A phenylalanine, lying next to a proline in a surface loop, marked the site studied on a bacterial nucleoside triphosphate pyrophosphatase. The binder was an 86-residue minibinder. All structures and changes in binding were computed, and none was checked by experiment.

Target sequence: MKFNLTHQYILASSSIMRQRILKQLDIPFSIVPSNIDESRLDGETPDQLVARLGRQKCEAIGESYPDAVVVSGDQVMTLDDQILGKPSDKEDAFQQLSQCSGKLVTSLSNVSVLFQETVLQKTTSCRVKFRTLSENSIKSYIKDDGILNCAGSLCVEGLGILFLESIESTDPYAIYGLPLIALTELFQHHGLVDL

Starting binder: NLQYDIQRGIHDIGRELPEEEIDEAIEALRELREEFAELAAELEEEVEEENADWGDDDSPLLHALLAAEQAVKYIDVAIQMLEARQ

The two are predicted to dock like this:
């Protein structure tokens, strides 16, 4: 298995977790964060939103780096068709987690790859089943300011895992924000790796 | 973007350097690799000492560590390209 290293690889994200995931492919890459408007469009479904933002992020960076392979990602958490974004404060985090208690939440994780003016993308879903949560457990968890950086207040890479009964997905890294199996397929379809 | 420009420059050395300069370039790149590897090791120790939050996307310390590790990777690729041209 061999990647084409004659082209530079860019991750269009400042996410530490996405960097760590991409690092597993053992290829060199640069970080060039995208700064696009991530506002939801009127009538946009969660799936349409992540696909649009994933494409827009890599296209924005590709304008400045036309010879590069540009990788982007976008992730949303949904409950009953409601998007659960990053909480605005700890009271919002408490309300988000209270709503998720005992429920099945869906995470949609898009990965997009721009190469030679062509964008290929794939969205991977995760079915996330929450345990029934006590108020005291939620209050203890949200004392950490870091939870404000996680969609739906759920930091799976941290103590948020304690709130989960199960995670079901075709991709072990999709819940963390970069579906690596999907990304590998996109690289193969671009001719960037021989599998 | 400064990280991209530095890494692109290292990559271009591997591809485009005149043949008569290859041996000197490999030696310089090995020295530079050692410097970045030492920096990454120092940053890794600091990450552990400060118990850095791997969920903090704005952490300058974590970004610095990851960037140093990527610099080592780019240098390794450049050395491989130069060696293949000999």
């Amino acid at each position: 298995m061999k990647f084409n290293l004659t082209h530079q690889y860019i991750l269009a994200s400042s996410s530490i977790m996405r960097q760590r995931i991409l690092k597993q492919l053992d290829i060199p890459f640069s970080i060039v964060p995208s700064n696009i408007d991530e506002s939801r469009l009127d009538g946009e479904t969660p799936d349409q939103l992540v696909a649009r933002l994933g494409r827009q992020k890599c296209e924005a960076i590709g304008e400045s780096y036309p010879d590069a392979v540009v990788v982007s990602g976008d992730q949303v958490m949904t409950l009953d068709d409601q998007i659960l974004g990053k909480p605005s404060d700890k009271e919002d985090a408490f309300q988000q987690l209270s709503q998720c208690s005992g429920k099945l939440v869906t995470s949609l994780s898009n990965v997009s790859v721009l190469f030679q003016e062509t964008v290929l993308q794939k969205t991977t879903s995760c079915r996330v089943k929450f345990r029934t949560l006590s108020e005291n457990s939620i209050k203890s968890y949200i004392k950490d300011d870091g939870i404000l950086n996680c969609a739906g207040s759920l930091c799976v890479e941290g103590l948020g895992i304690l709130f989960l009964e199960s995670i079901e997905s075709t991709d072990p890294y999709a819940i963390y924000g970069l579906p690596l199996i999907a990304l590998t397929e996109l690289f193969q379809h671009h001719g960037l790796v021989d599998l | 973007n400064l990280q991209y420009d530095i890494q692109r420059g290292i990559h271009d050395i591997g591809r485009e350097l005149p043949e008569e300069e290859i041996d000197e370039a490999i030696e310089a790149l090995r020295e530079l690799r050692e410097e970045f590897a030492e920096l990454a090791a120092e940053l890794e120790e600091e990450v552990e000492e400060e118990n850095a939050d791997w969920g903090d996307d704005d952490s300058p310390l974590l970004h610095a560590l990851l960037a140093a590790e990527q610099a080592v990777k780019y240098i390794d690729v450049a050395i491989q390209m130069l060696e293949a041209r000999q």

In the starting model, binder helix 3 ran from target Ile16 past Lys23 to Pro28 and Phe29. Helix 1 lay against target Gln8 and Ser30, and a binder loop reached Ser15, Ile16 and Arg20. Each variant was compared with the baseline, the best design up to that point.

## Variant 1: N1H

N1H was predicted to destabilize the complex severely. The binder's terminal Asn1 had packed on target Val32 and hydrogen-bonded with Tyr65 and the Ile31 backbone. Histidine left no reliable pose, perhaps because its ring could not reproduce the compact amide's geometry.

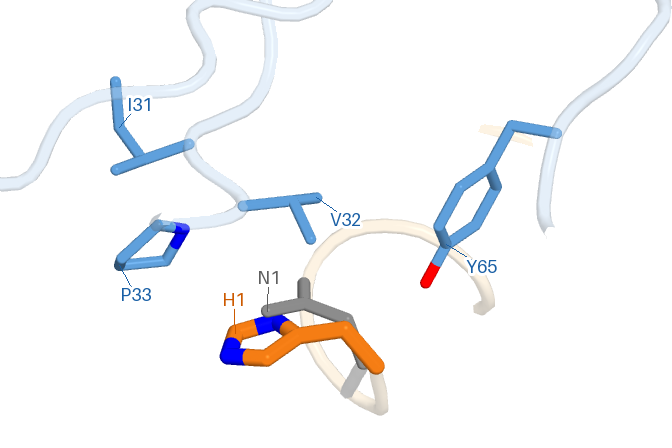
N1H near target Ile31, Val32 and Tyr65, with the old side chain gray, the new one orange and target residues blue. Only one of the repeated predictions is pictured each time, with dashes for its possible hydrogen bonds; the description keeps to bonds found in a majority of the models.

## Variant 2: D53G/D57H

With D53G/D57H, predicted binding was sharply reduced. In the binder loop, Asp53 had only grazed target Gly146, whereas Asp57 had packed on Ser15 and hydrogen-bonded to the Ile16 backbone. The variant could not be placed with confidence; losing that bond and loosening the loop with glycine were both possible causes.

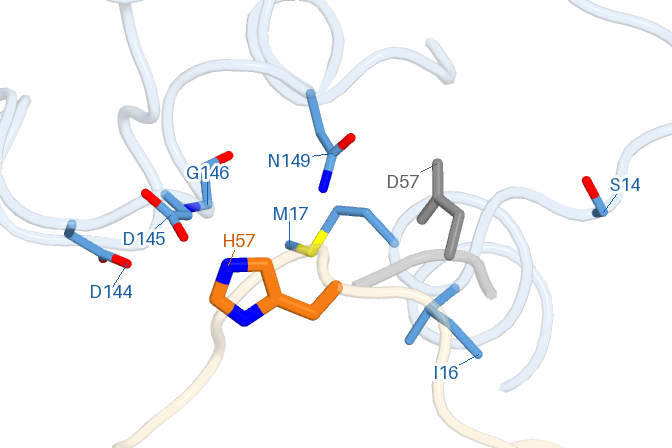
D57H, overlaid on the baseline pose, near target Ser14, Ile16 and Met17.

## Variant 3: G55Y

G55Y was predicted to stabilize the complex and became the baseline. Gly55, in the binder loop, had scarcely reached target Asn149 and Glu157. Tyrosine packed on Met17, Cys150, Cys155 and Glu157 and hydrogen-bonded to the backbone of Val156 and Glu157, apparently filling space that glycine left empty. Binder Asp53 also gained a hydrogen bond to target Asn149.

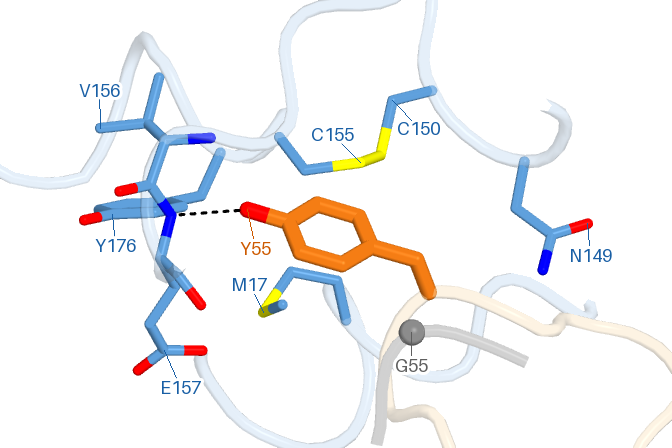
G55Y among target Met17, Cys150, Cys155, Val156 and Glu157.

## Variant 4: L66H

L66H was predicted to bind far more weakly. Leu66, on binder helix 3, had rested against target Ile16 and Gln19, and no dependable pose emerged with histidine. A polar, flat ring was probably a poor substitute for leucine against the branched hydrocarbon of Ile16.

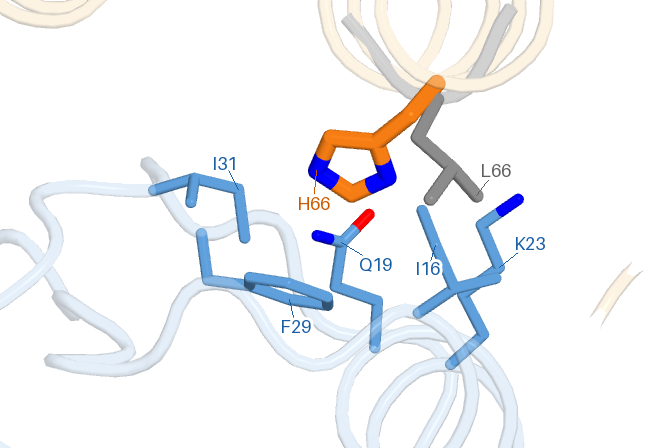
L66H beside target Ile16, Gln19 and Lys23.

## Variant 5: Y55E/L66Y/V77T

Y55E/L66Y/V77T was predicted to be strongly deleterious, and its placement was uncertain. It exchanged the binder's Tyr55 ring for a negative charge near target Glu157, enlarged Leu66 against Ile16, and made Val77 polar where it had packed on Leu5 and Pro28. Any of these could have contributed.

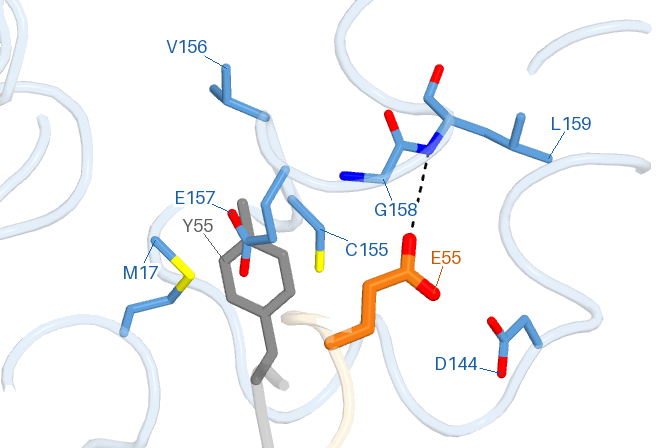
Y55E near target Met17, Asp144, Cys155 and Glu157.

## Variant 6: D56S/L66F/Q70L

Predicted binding fell steeply with D56S/L66F/Q70L. Binder loop position 56 stayed peripheral. On helix 3, Phe66 kept target Ile16 but traded Gln19 for Lys23, while Leu70 packed on Phe29 without glutamine's hydrogen bond to its backbone. Binder Trp54 and Tyr55 also lost target Ile16 and Met17, respectively, suggesting a disturbance that extended into the loop.

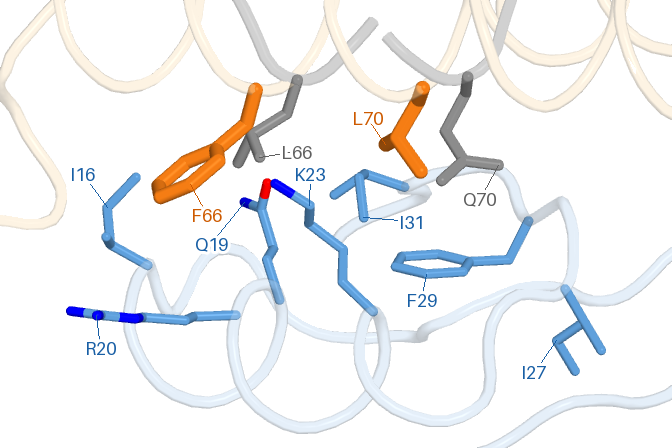
L66F/Q70L facing target Ile16, Gln19, Lys23 and Phe29.

## Variant 7: L62E/Q70K

L62E/Q70K was predicted to destabilize the complex greatly, yielding no credible arrangement. Binder Leu62 had covered target Ile16, and Gln70 had packed on Phe29 and bonded to its backbone. Charges at these helix 3 positions would plausibly be costly to bury, and the new lysine might also repel target Lys23.

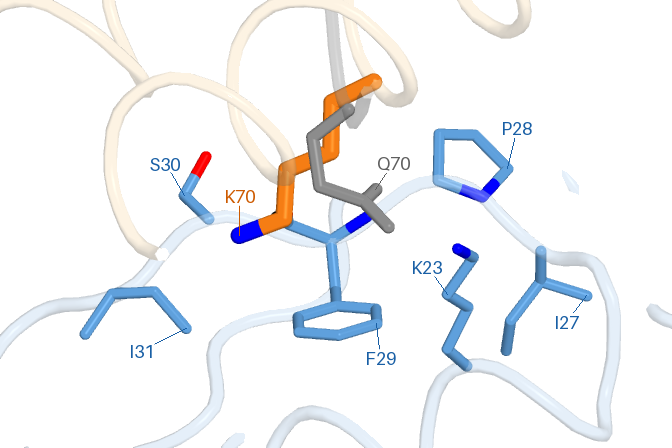
Q70K near target Lys23, Pro28 and Phe29.

## Variant 8: N1F/E69K

N1F/E69K was predicted to bind much more weakly, and its pose was unresolved. Phenylalanine lacked the amide that binder Asn1 had offered near target Ile31. On helix 3, lysine replaced the glutamate that had formed a salt bridge with target Lys23, potentially turning attraction into repulsion.

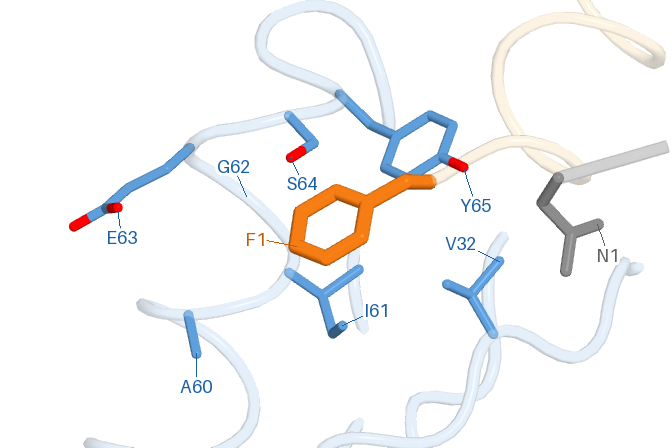
N1F, overlaid on the baseline pose, near target Val32 and Tyr65.

## Variant 9: Y55G/H63N/Q80R

For Y55G/H63N/Q80R, predicted binding was greatly reduced, with no trustworthy pose. The first edit undid the favorable tyrosine substitution. On binder helix 3, His63 had packed on target Ser14 and Ile16 and hydrogen-bonded to Gln19, which the smaller asparagine might not have managed. Binder Gln80 had made no lasting contact.

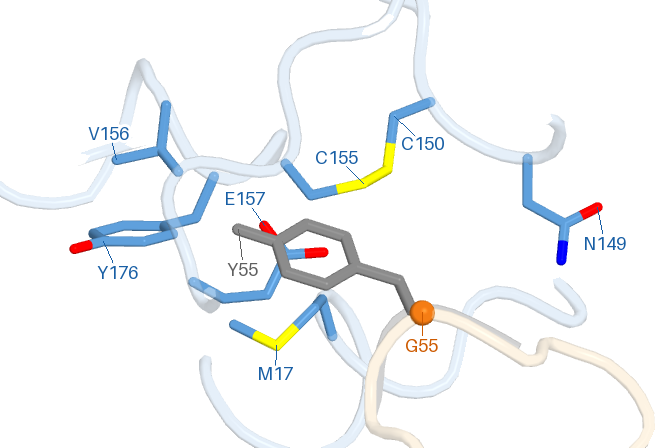
Y55G beside target Met17, Cys150, Cys155 and Glu157.

## Variant 10: Q7N/R8K/K73F

Q7N/R8K/K73F was predicted to be roughly neutral and was not retained. On binder helix 1, Asn7 kept the hydrogen bond to target Ser30, and Lys8 packed on Gln8 as arginine had. On helix 3, Phe73 gave up lysine's salt bridge and hydrogen bond with target Asp26 but still packed on Asp26, Ile27 and Pro28. Packing there may have mattered more than charge.

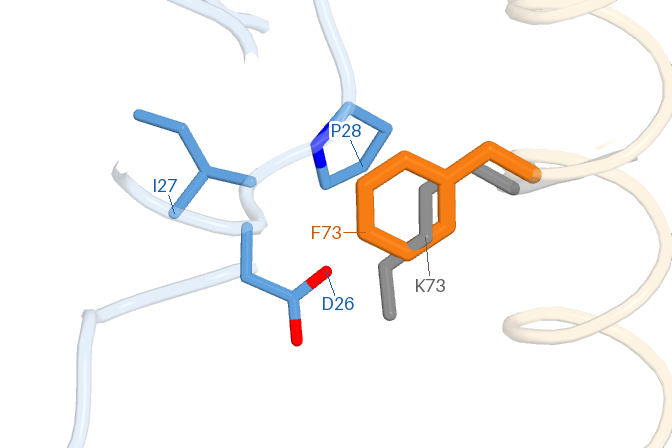
K73F against target Asp26, Ile27 and Pro28.

## Variant 11: Q70Y/V77M

Q70Y/V77M was predicted to be highly deleterious. Binder Tyr70 lost glutamine's bond to the target Phe29 backbone but hydrogen-bonded to Gln19 and packed on Lys23 and Phe29. Met77 merely brushed target Pro28, whereas valine had packed on both Pro28 and Leu5. That loss, and shifted helix 1 contacts, may have outweighed the ring's additions.

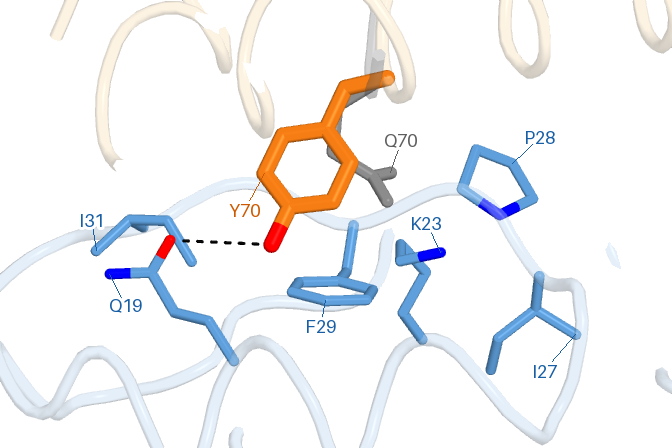
Q70Y among target Gln19, Lys23 and Phe29.

## Variant 12: Q7Y/L62Y/K73R

A large drop in predicted binding followed Q7Y/L62Y/K73R, which could not be positioned reliably. Bulky rings replaced binder Gln7, a hydrogen-bond partner of target Ser30, and Leu62, which lay on Ile16. Arg73 preserved the positive charge facing target Asp26. Crowding was plausible, but no single cause was established.

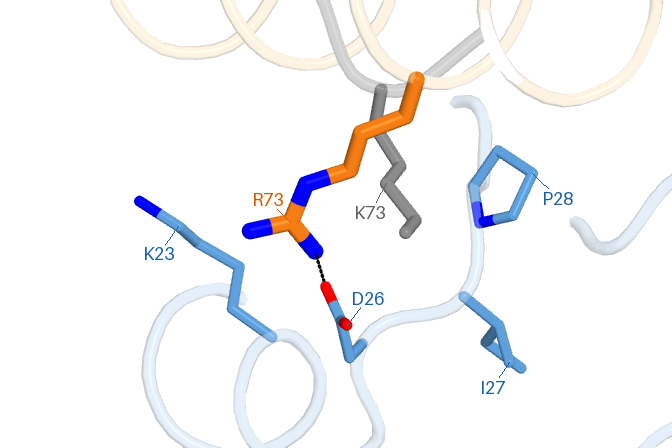
K73R near target Asp26, Ile27 and Pro28.

## Variant 13: Q7N/H11F

Q7N/H11F was predicted to bind more tightly and was carried forward. On binder helix 1, Asn7 still bonded to target Ser30. Phe11 packed on Thr6 and Gln8 but lacked histidine's hydrogen bonds to Gln8 and the Leu5 backbone. The contacts did not readily explain the gain. Q7N's presence in an earlier neutral variant hinted at a role for the nonpolar ring, without isolating it.

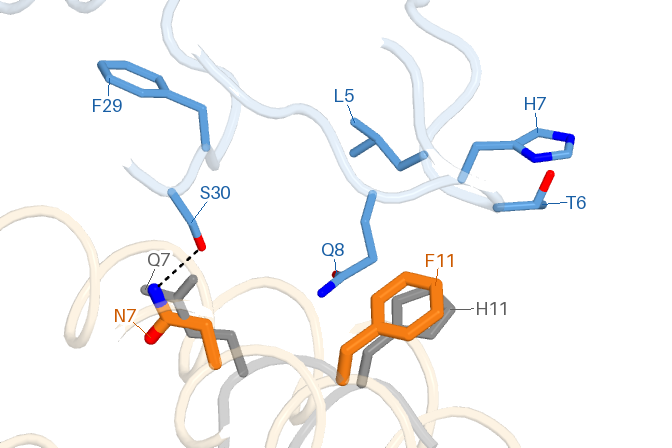
Q7N/H11F beside target Leu5, Thr6, Gln8 and Ser30.

## Variant 14: N7Q/Y55N/Q70W

Predicted binding was improved by N7Q/Y55N/Q70W, which became the baseline. The restored binder Gln7 hydrogen-bonded to target Gln8 and Ser30. Asn55 covered less surface than tyrosine but packed on target Cys150 and bonded to Glu157. Trp70 exchanged glutamine's bond to the Phe29 backbone for one to Gln19 and spread across target Leu22, Lys23, Pro28, Phe29 and Ile31.

Elsewhere, binder Phe11 moved onto target Pro28, and Arg15 bonded to the Leu5 backbone. The broad indole suited this largely nonpolar patch, although its contribution could not be separated from those of the other edits.

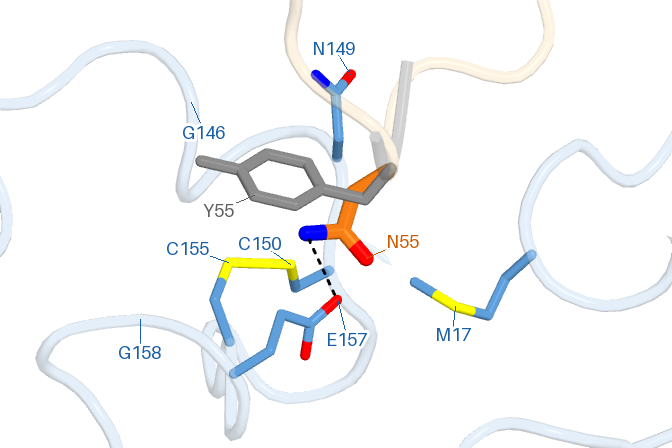
Y55N near target Asn149, Cys150 and Glu157.

## Variant 15: W70F/K73R

W70F/K73R was predicted to destabilize the complex. Binder Phe70 kept target Lys23, Pro28 and Phe29 but lost Leu22, Ile31 and the hydrogen bond to Gln19. Arg73 maintained the salt bridge to target Asp26 while losing Ile27. The smaller ring, lacking a hydrogen-bond donor, seemed the likelier cause, though both edits removed contacts.

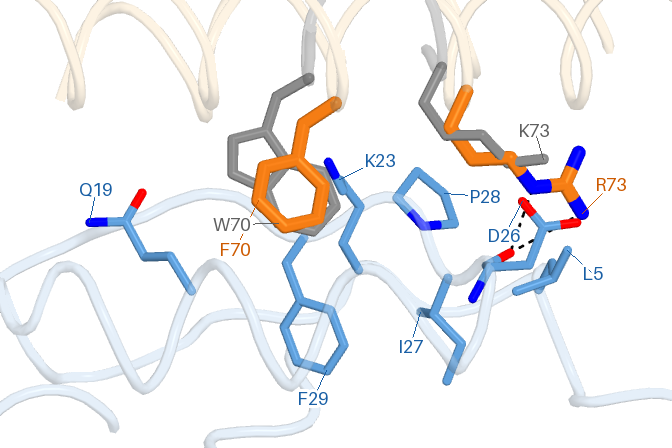
W70F/K73R facing target Gln19, Lys23, Asp26, Pro28 and Phe29.

## Variant 16: N1Q/Y4F/R15E

N1Q/Y4F/R15E was predicted to bind far more weakly, without a convincing pose. It lengthened binder Asn1 beside target Ile31 and removed the hydroxyl from Tyr4, which had packed on Gln8, Ile10, Ser30 and Tyr65. It also reversed the charge of binder Arg15, whose bond to the target Leu5 backbone glutamate was unlikely to replace.

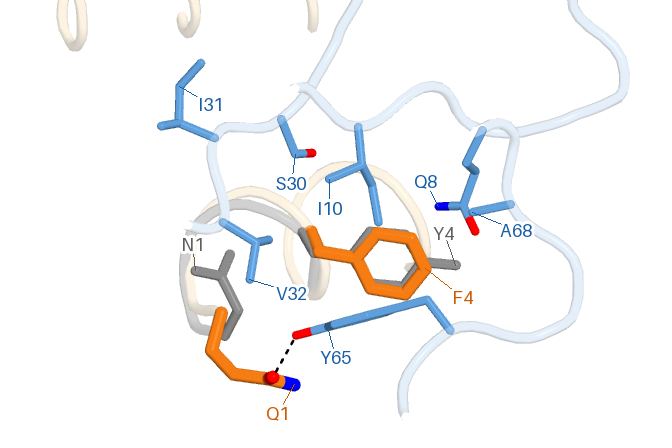
N1Q/Y4F near target Gln8, Ile10, Ile31 and Tyr65.

## The design and its target

Variant 14 was the best design overall. It differed from the start by H11F/G55N/Q70W and was predicted to bind much more tightly, with a confidently modelled interface.

Final binder: NLQYDIQRGIFDIGRELPEEEIDEAIEALRELREEFAELAAELEEEVEEENADWNDDDSPLLHALLAAEWAVKYIDVAIQMLEARQ

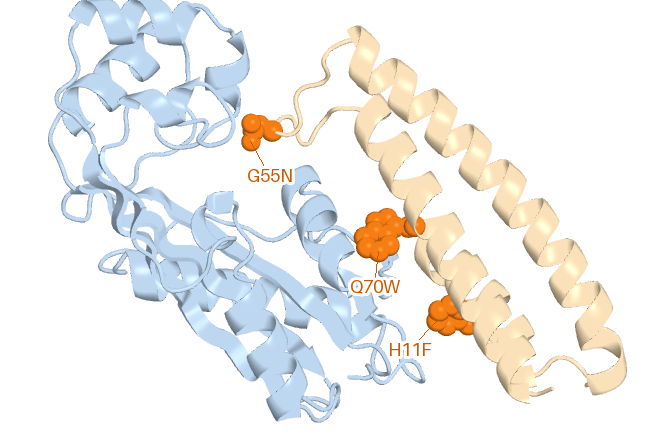
The final complex, with the target pale blue, the binder pale orange and side chains differing from the start as orange spheres.

The predictions favored a helix 3 that covered the target's nonpolar surface: leucines at binder positions 62 and 66 against Ile16, valine at 77 against Pro28, and tryptophan at 70 between Gln19 and Phe29. Variants with rings at 62 or 66, or with leucine, lysine, tyrosine or phenylalanine at 70, all fared worse, though only L66H was tested alone. Binder Glu69 complemented target Lys23, while the charge at binder position 73 appeared dispensable.

At the other end of the interface, the models favored keeping binder Asn1 beside target Ile31, Tyr4 against Ile10, an amide at 7 for Ser30, and phenylalanine at 11. In the binder loop, they favored retaining Asp57 and giving position 55 an uncharged, hydrogen-bonding side chain that reached target Cys150 and Glu157. The changes to avoid, on these predictions, were enlarging Asn1, placing polar or bulky groups at the leucines facing Ile16, and bringing like charges near target Lys23 or Glu157.